A lysine on a helix of this Bacillus helix-turn-helix family protein offers a positive charge, which the starting antibody Fv meets with acidic side chains from its VL domain. All structures and binding outcomes here are computational estimates, and none has been measured.

Target sequence: MIFTLGQTLNELGITKNKLAVEAKIRHNTISDLVNGDASSIRMDTLQSIIDTLNVFATENGIDKVYGIKDVVKHEKDV

Starting Fv: VH: QITLKESGPTLVKPTQTLTLTCTFSGFSEPLSEMQVSWIRQPPGKALEWLALIIRAGSTDNNPSLKSRLTVTKDTSKNQVVLTMTNMDPVDTATYYCARVLYGFTFDYWGQGTLVTVSS VL: DIQMTQSPSSLSTSVGDRVTITCRASQGISSDLAWYQQKPGKAPKLLIYEASLLQSGVASRFSGSGSGTDFTFTISSLQPEDVATYFCQQYYDTPLTFGQGTKLEIK

Structure prediction before any mutation:
């Protein structure tokens, strides 16, 4: 598993705390995802994060639509 | 080898506009994929964050200076440019450009360029 | 803005000694804190991020701890090449802000 949320936050120019506040998610949950320390994520938490990323994208005029791969993605073992 | 290098004038008169260029070389990823920040350090004082330019070209400027700062990115030249208007002697500092790492830390810094503002 | 206050402002100690530097934030910043080393005439070097995580390529004698408002940076055994100014940086909220630094010397 590759944790991609940190790159996504850099791309959007927002801090972990700004995401946490707007998504109504605990800061530690965001930190664990960014640092690769998360062992699980609730589906409602994941949805809230993605929805919030897309709000920020719209506010900053970024044409990208954010999804699951912008929080975490599977890496092929080859 | 990976480098960032600041270039521009080292002496500026009060009220003039400062233009500094940060040139990237040796990175495996293109500047179009990087986030870059400008940071300054007045002699003997703490570092002060000036601005961030993200991959998409949007900028976030330190509110204390926001109307004076413009940051642009020229990916064809591998350059990021800082423009700062109405310079004052209090703006005398070493100016750095730096690559932004996850969480707004800075893993690669240029060597810095001292800009002196005096009559 | 979040103000970062470091102590002490300077420190002189002996090779092999344990060095401790503290950083206090004016409000809670969780663990969104980095420590940098800056040698004279050089750009800063990132040592520690997330208050306690060691940046790649950084010697294990450097460590950090803390969360919330109070943070500690430690050099377990001071080496001659560690003469530098050390400073913290918060990245919890913008504008990003830095401590004024601690100048470390060998007596």
């Amino acid at each position: 598993m590759i944790f991609t949320l940190g790159q996504t936050l850099n791309e959007l120019g927002i801090t972990k705390n700004k995401l946490a506040v707007e998504a109504k998610i605990r800061h530690n949950t965001i930190s664990d995802l960014v640092n690769g320390d998360a062992s699980s994520i609730r589906m409602d938490t994941l949805q809230s994060i993605i929805d919030t990323l897309n709000v920020f994208a719209t506010e900053n005029g970024i044409d990208k639509v954010y999804g699951i791969k912008d929080v975490v993605k599977h890496e092929k073992d080859v | 080898q990976i480098t960032l290098k600041e270039s521009g004038p080292t002496l500026v008169k009060p009220t003039q506009t400062l233009t500094l260029t940060c040139t990237f070389s040796g990175f495996s990823e293109p500047l179009s994929e990087m986030q870059v920040s400008w940071i300054r350090q007045p002699p003997g004082k703490a570092l002060e964050w000036l601005a961030l330019i993200i991959r998409a070209g949007s900028t976030d400027n330190n509110p204390s200076l926001k109307s004076r700062l413009t940051v642009t990115k020229d990916t064809s030249k591998n350059q990021v440019v800082l423009t700062m208007t109405n310079m004052d002697p209090v703006d005398t500092a070493t100016y750095y450009c730096a690559r932004v790492l996850y969480g707004f830390t800075f893993d690669y810094w240029g060597q810095g360029t001292l800009v002196t503002v005096s009559s | 803005d979040i103000q970062m206050t470091q102590s002490p402002s300077s420190l002189s100690t002996s090779v092999g000694d344990r060095v401790t530097i503290t950083c206090r934030a004016s409000q809670g910043i969780s663990s969104d804190l980095a420590w940098y080393q800056q040698k004279p005439g050089k750009a800063p070097k990132l040592l520690i991020y997330e208050a306690s995580l060691l940046q790649s390529g950084v010697a294990s004698r450097f460590s950090g701890s803390g969360s919330g408002t109070d943070f500690t940076f430690t050099i377990s055994s001071l080496q001659p090449e560690d003469v530098a100014t050390y400073f913290c940086q918060q990245y919890y909220d913008t504008p990003l802000t830095f401590g004024q630094g601690t100048k470390l010397e060998i007596k």

Numbering runs sequentially along each chain, not by an antibody scheme. Binder residues are marked VH or VL. Each candidate is compared with the parent sequence, the best design so far, which changes only where stated.

## Candidate 1

Does VH Y102L/F104Y show enhanced affinity over the parent sequence?

Result: No, predicted affinity is diminished. VH Tyr102 rests against target Gly6, and VH Phe104 covers target Gly13, Ile14 and Thr15. With both replaced, no reliable binding arrangement emerges, and their effects cannot be separated.

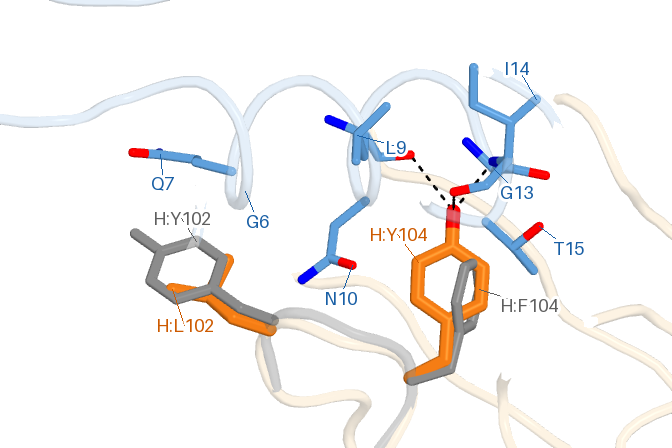
VH Y102L/F104Y is shown with old side chains in gray, new ones in orange, and target residues including Gly6, Gly13, Ile14 and Thr15 in blue. Here and below, any dashes link polar atoms that lie close in one sampled model; only those that persist from model to model count as bonds in the text.

## Candidate 2

Does VH E29P/L101S improve binding, or is it a liability?

Result: It improves predicted binding, and both replacements are carried forward. VH Leu101 only grazes target Asn10, whereas serine makes a backbone hydrogen bond to it. VL Asp93 also gains a hydrogen bond to target Asn17. VH position 29 has no consistent contact in either form, but neither replacement can be credited alone.

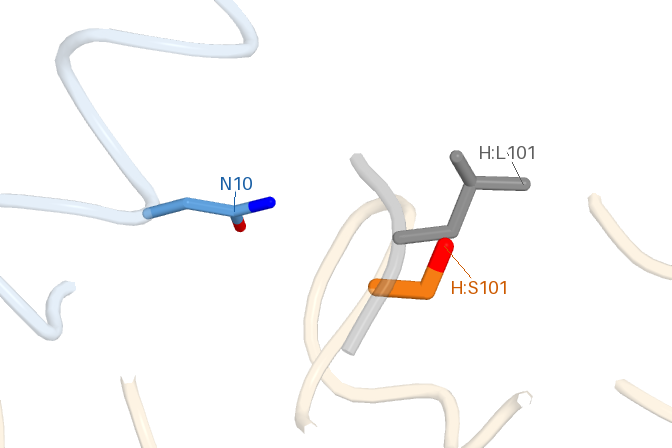
VH L101S is shown beside target Asn10.

## Candidate 3

Does VL D32W compromise recognition of the target?

Result: Yes, modelled recognition is compromised. VL Asp32 forms a salt bridge with target Lys16 and a hydrogen bond to His27. Bulky, uncharged tryptophan cannot supply that bridge, and the Fv docks differently, setting the ring against target Met43, Leu46, Ile68 and Val72.

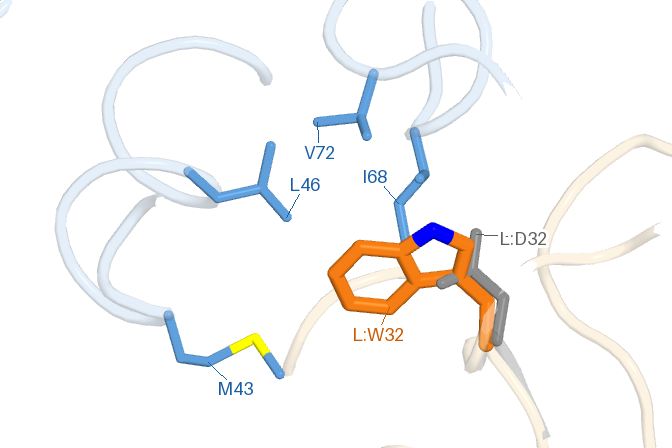
VL D32W is shown near target Met43, Leu46, Ile68 and Val72, with the old binder laid onto the new pose.

## Candidate 4

What would you expect if VL D93A were applied to the binder?

Result: Expect much weaker binding. Alanine cannot make the side-chain hydrogen bonds available to VL Asp93, which bonds to target Asn17, and the complex becomes uncertain. A polar group probably suits this spot.

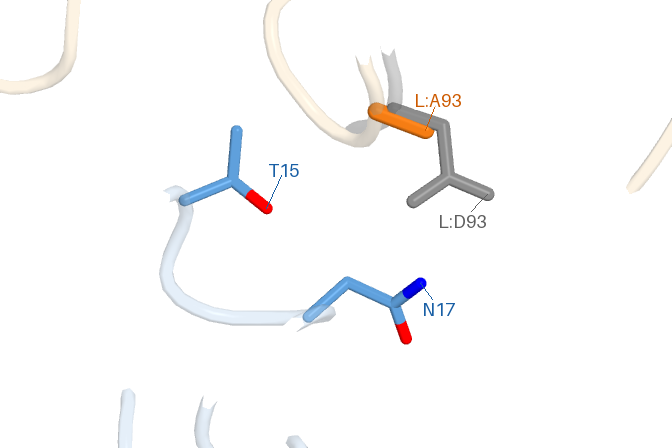
VL D93A is shown with target Thr15 and Asn17.

## Candidate 5

Does VH Y102Q enhance affinity over the parent sequence?

Result: Yes, predicted affinity is enhanced, and the replacement is kept. In the current parent, VH Tyr102 lies against target Val34 and hydrogen-bonds to Asn35. Glutamine merely brushes target Asn10, and the bond from VL Asp93 to target Asn17 disappears. These contacts do not explain the gain.

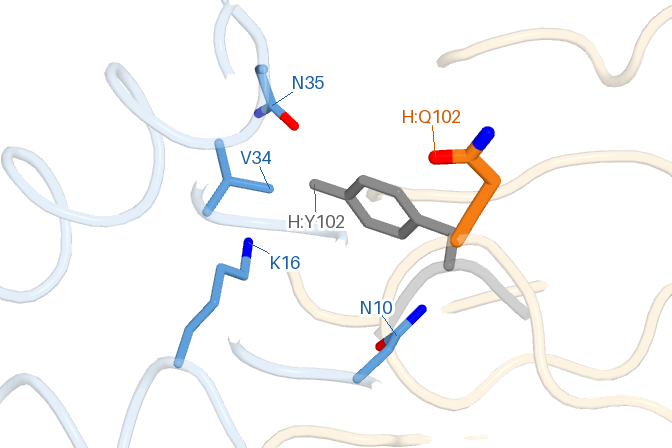
VH Y102Q is shown with target Asn10, Lys16, Val34 and Asn35.

## Candidate 6

Is VH I54N an improvement or a liability?

Result: It is a large predicted liability. VH Ile54 makes a hydrophobic contact with target Leu12, while the asparagine variant has no dependable placement. A polar amide is probably a poor partner for that leucine.

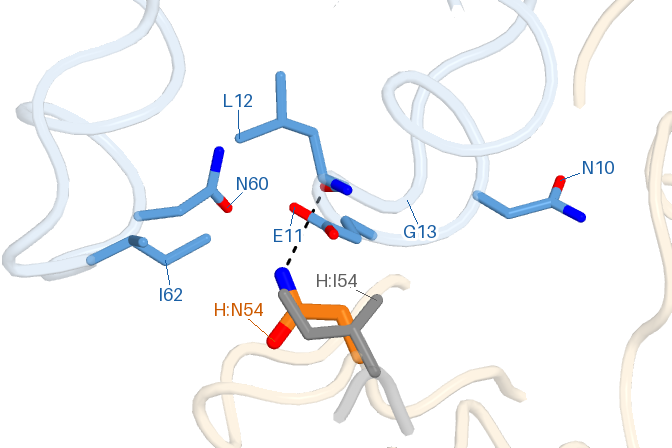
VH I54N is shown near target Glu11, Leu12 and Gly13.

## Candidate 7

Does VH I54L compromise recognition?

Result: Yes, computed recognition is severely compromised. Leucine touches target Gly13 instead of Leu12. VH Gln35 and Arg55 also lose their packing against target Glu11, as does VH Ala56 against target Ile62. Hydrophobicity alone seems insufficient, and isoleucine's branching close to the backbone may set the fit.

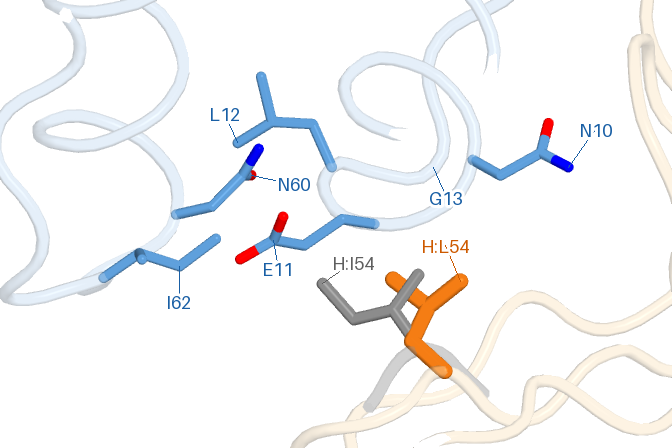
VH I54L is shown with target Glu11, Leu12, Gly13 and Ile62.

## Candidate 8

What would you expect from VL E50L?

Result: Expect weaker binding. VL Glu50 forms a salt bridge with target Lys16 and both hydrogen-bonds to and rests against Asn35. Leucine only skims them, so the missing carboxylate is the likely cause. Also lost are the packing of VH Gln35 against target Glu11 and the hydrogen bond from VL Ser30 to target His27.

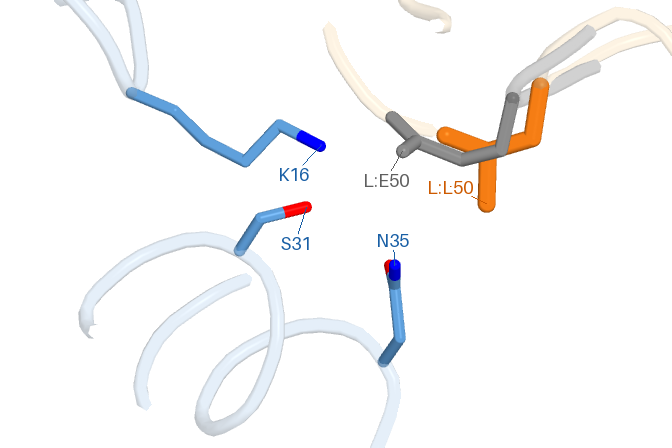
VL E50L is shown with target Lys16, Ser31 and Asn35.

## Candidate 9

Does VL D93N show enhanced affinity over the parent sequence?

Result: Yes, modelled affinity is enhanced, and this becomes the parent. VL Asp93 by now makes only glancing contact with target Thr15, whereas asparagine restores the hydrogen bond to target Asn17. An amide can both donate and accept hydrogen bonds, which may make it the better partner.

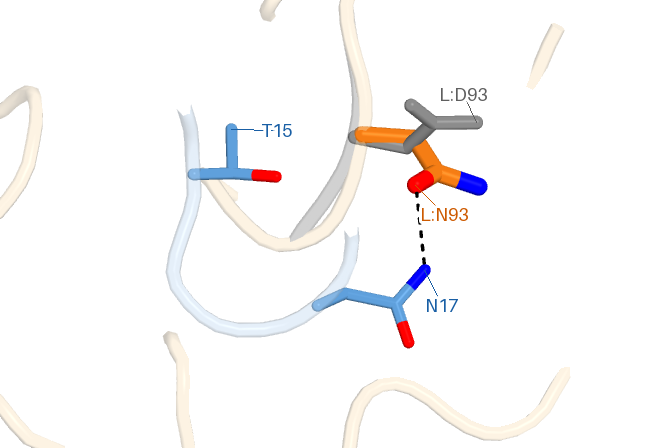
VL D93N is shown beside target Thr15 and Asn17.

## Candidate 10

Does VL T94K improve binding, or is it a liability?

Result: It is predicted to be a major liability. VL Thr94 has no persistent target contact, yet lysine leaves the Fv without a convincing docked position. The contacts offer no explanation, though a long, charged side chain may be hard to accommodate.

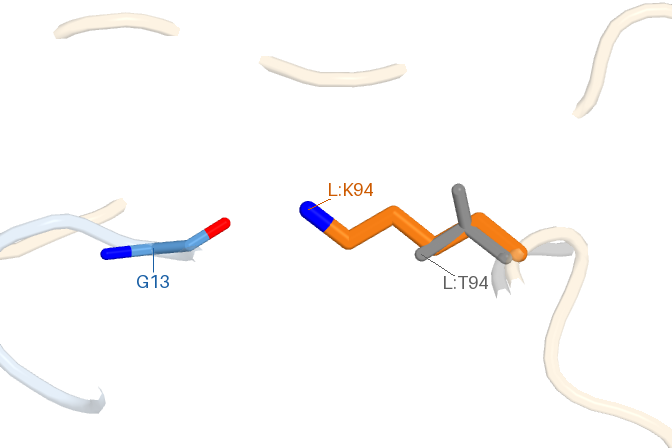
VL T94K is shown near target Gly13, with the variant laid onto the earlier design's pose.

## Candidate 11

Does VL Y92W compromise recognition of the target?

Result: Yes, predicted recognition suffers greatly. Like VL Tyr92, tryptophan makes a backbone hydrogen bond to target Thr15 and lies against Asn17 and His27. It lacks tyrosine's hydrogen bond to target Asn17, however. That loss, or the larger ring, may be responsible.

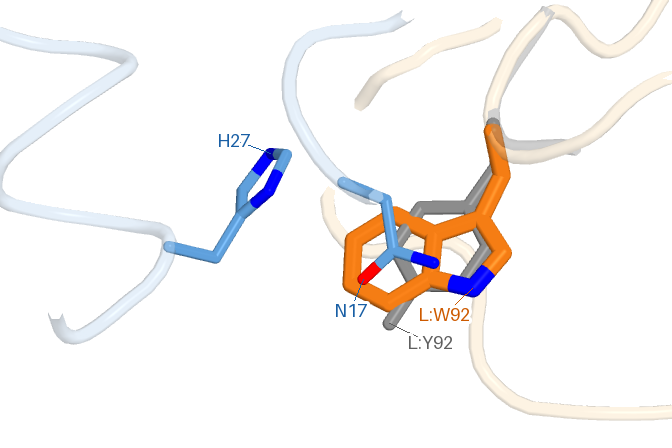
VL Y92W is shown with target Asn17 and His27.

## Candidate 12

What would you expect if VH Q35N were applied?

Result: Expect weaker binding. VH Gln35 fits against target Asn10 and Glu11. The shorter asparagine trades this for hydrogen bonding to target Asn10, including its backbone. Glutamine's reach and fit appear to be worth more than those bonds.

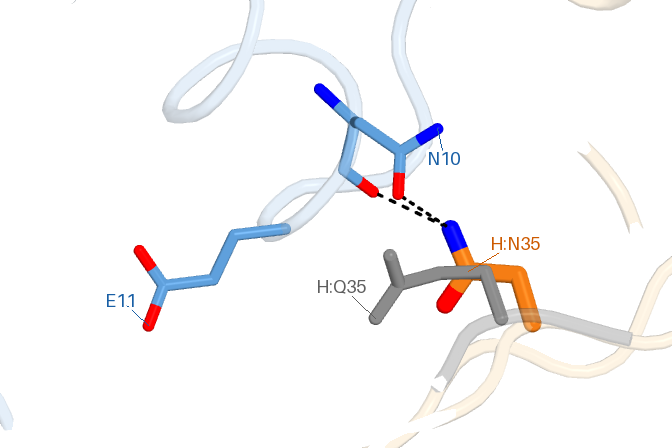
VH Q35N is shown with target Asn10 and Glu11.

## Candidate 13

Does VH F104T enhance affinity over the parent sequence?

Result: No, computed affinity is sharply diminished. VH Phe104 spreads its ring across target Gly13, Ile14 and Thr15, and with threonine no trustworthy complex is found. A small polar side chain probably cannot cover this loop.

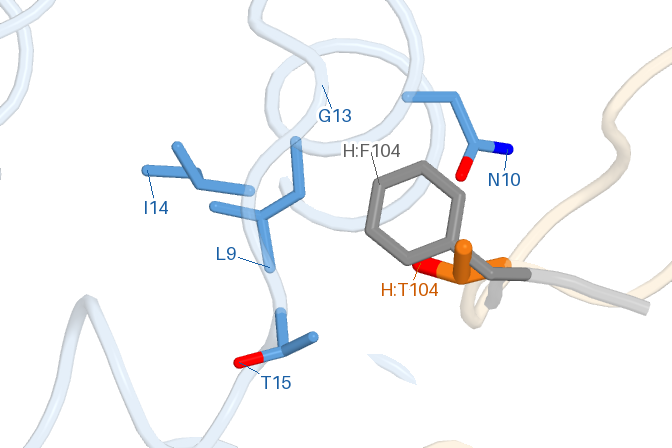
VH F104T is shown near target Gly13, Ile14 and Thr15.

## Candidate 14

Is VH S58R/VL N93L an improvement or a liability?

Result: It is a large predicted liability. VH Ser58 hydrogen-bonds to the backbone of target Asn60. Arginine instead bonds to and leans on that residue, and also bonds to the target Leu12 backbone. Meanwhile, VL Leu93 gives up the hydrogen bond to target Asn17 and scarcely reaches it. This fits a polar preference at VL position 93, but either replacement could contribute.

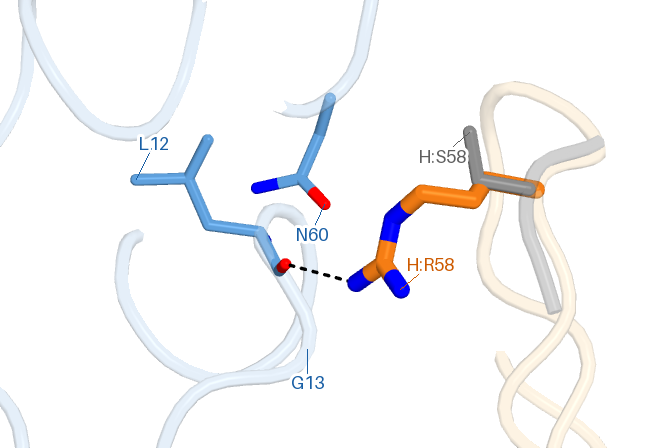
VH S58R is shown with target Leu12, Gly13 and Asn60.

## Candidate 15

Does VH G103R/VL D32G compromise recognition?

Result: Yes, modelled recognition is badly compromised, and no clear binding mode remains. Glycine removes the VL Asp32 carboxylate that engages target Lys16 and His27. Arginine adds bulk where VH Gly103 just meets target Asn10. Either could be costly.

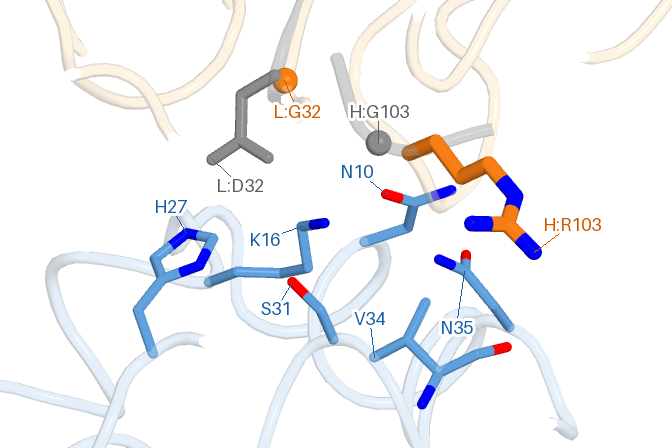
VH G103R/VL D32G is shown near target Asn10, Lys16 and His27, with the variant laid onto the earlier design's pose.

## Candidate 16

What would you expect from VL Y92S?

Result: Expect much weaker binding. Serine keeps the backbone hydrogen bond to target Thr15 but loses tyrosine's bond to Asn17 and its packing against Asn17 and His27. A hydroxyl apparently needs the ring to carry it within reach.

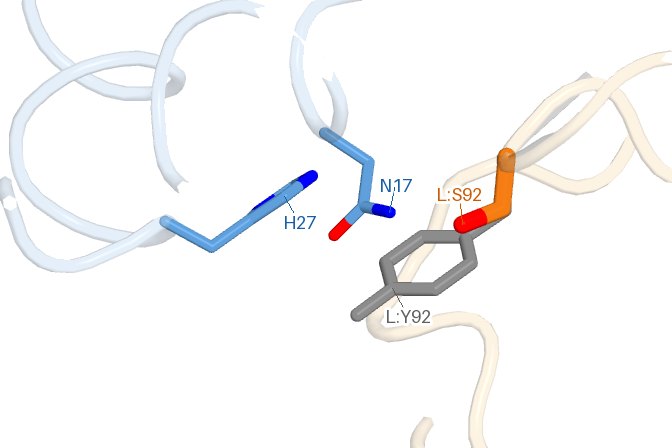
VL Y92S is shown beside target Asn17 and His27.

## Candidate 17

Does VH Q35Y show enhanced affinity over the parent sequence?

Result: No, predicted affinity is greatly diminished. Tyrosine still meets target Asn10 and Glu11, but other contacts shift. VH Ile54 gains contact with target Asn60, and VH Arg55 gains a backbone-to-backbone hydrogen bond with target Glu11 and packing against Ile62. VH Ser58 loses its bond to the target Asn60 backbone. The ring may displace the neighbouring loop, though the contacts do not clearly explain so large a drop.

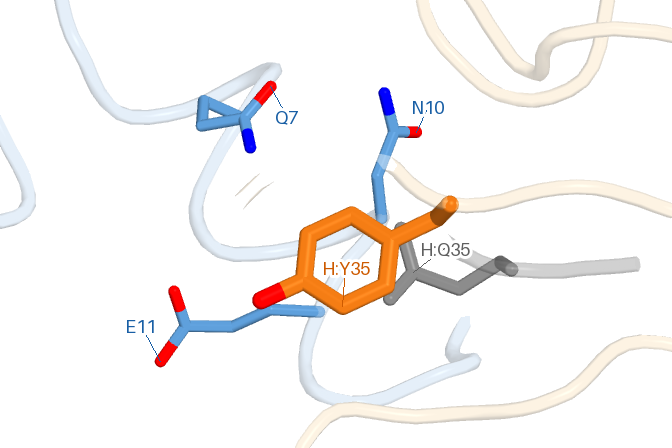
VH Q35Y is shown with target Gln7, Asn10 and Glu11.

## What the target favors

Candidate 9 is the best overall, carrying VH E29P/L101S/Y102Q and VL D93N. Its predicted binding is far better than the starting Fv's, and its interface is modelled with moderate confidence.

Its sequence: VH: QITLKESGPTLVKPTQTLTLTCTFSGFSPPLSEMQVSWIRQPPGKALEWLALIIRAGSTDNNPSLKSRLTVTKDTSKNQVVLTMTNMDPVDTATYYCARVSQGFTFDYWGQGTLVTVSS VL: DIQMTQSPSSLSTSVGDRVTITCRASQGISSDLAWYQQKPGKAPKLLIYEASLLQSGVASRFSGSGSGTDFTFTISSLQPEDVATYFCQQYYNTPLTFGQGTKLEIK

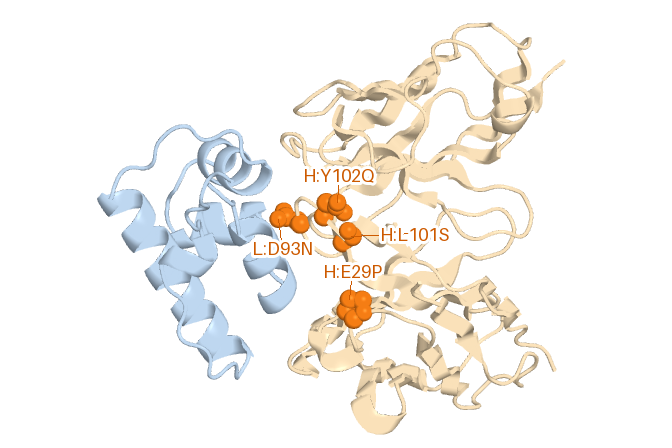
The whole final complex shows the target in pale blue and the binder in pale orange, with side chains that differ from the start as orange spheres.

On VL, the predictions favor acidic Asp32 and Glu50 around target Lys16, the ring and hydroxyl of Tyr92 by target Asn17 and His27, and the amide of Asn93 beside target Asn17.

On VH, they favor aromatic Phe104 over the target's Gly13 to Thr15 loop, branched Ile54 against target Leu12, and the mid-length amide of Gln35 against target Asn10 and Glu11. The best model also keeps a salt bridge from VH Arg55 to target Glu11. VH Gln102 is preferred to tyrosine for unclear reasons, and VH Pro29 and Ser101 are supported only as a pair.

The predictions argue against removing the acids around target Lys16, making VL position 93 nonpolar, or placing lysine at VL position 94. Even conservative replacements at VH positions 35 and 54 or VL position 92 are disfavored, which suggests that shape matters here alongside chemical class.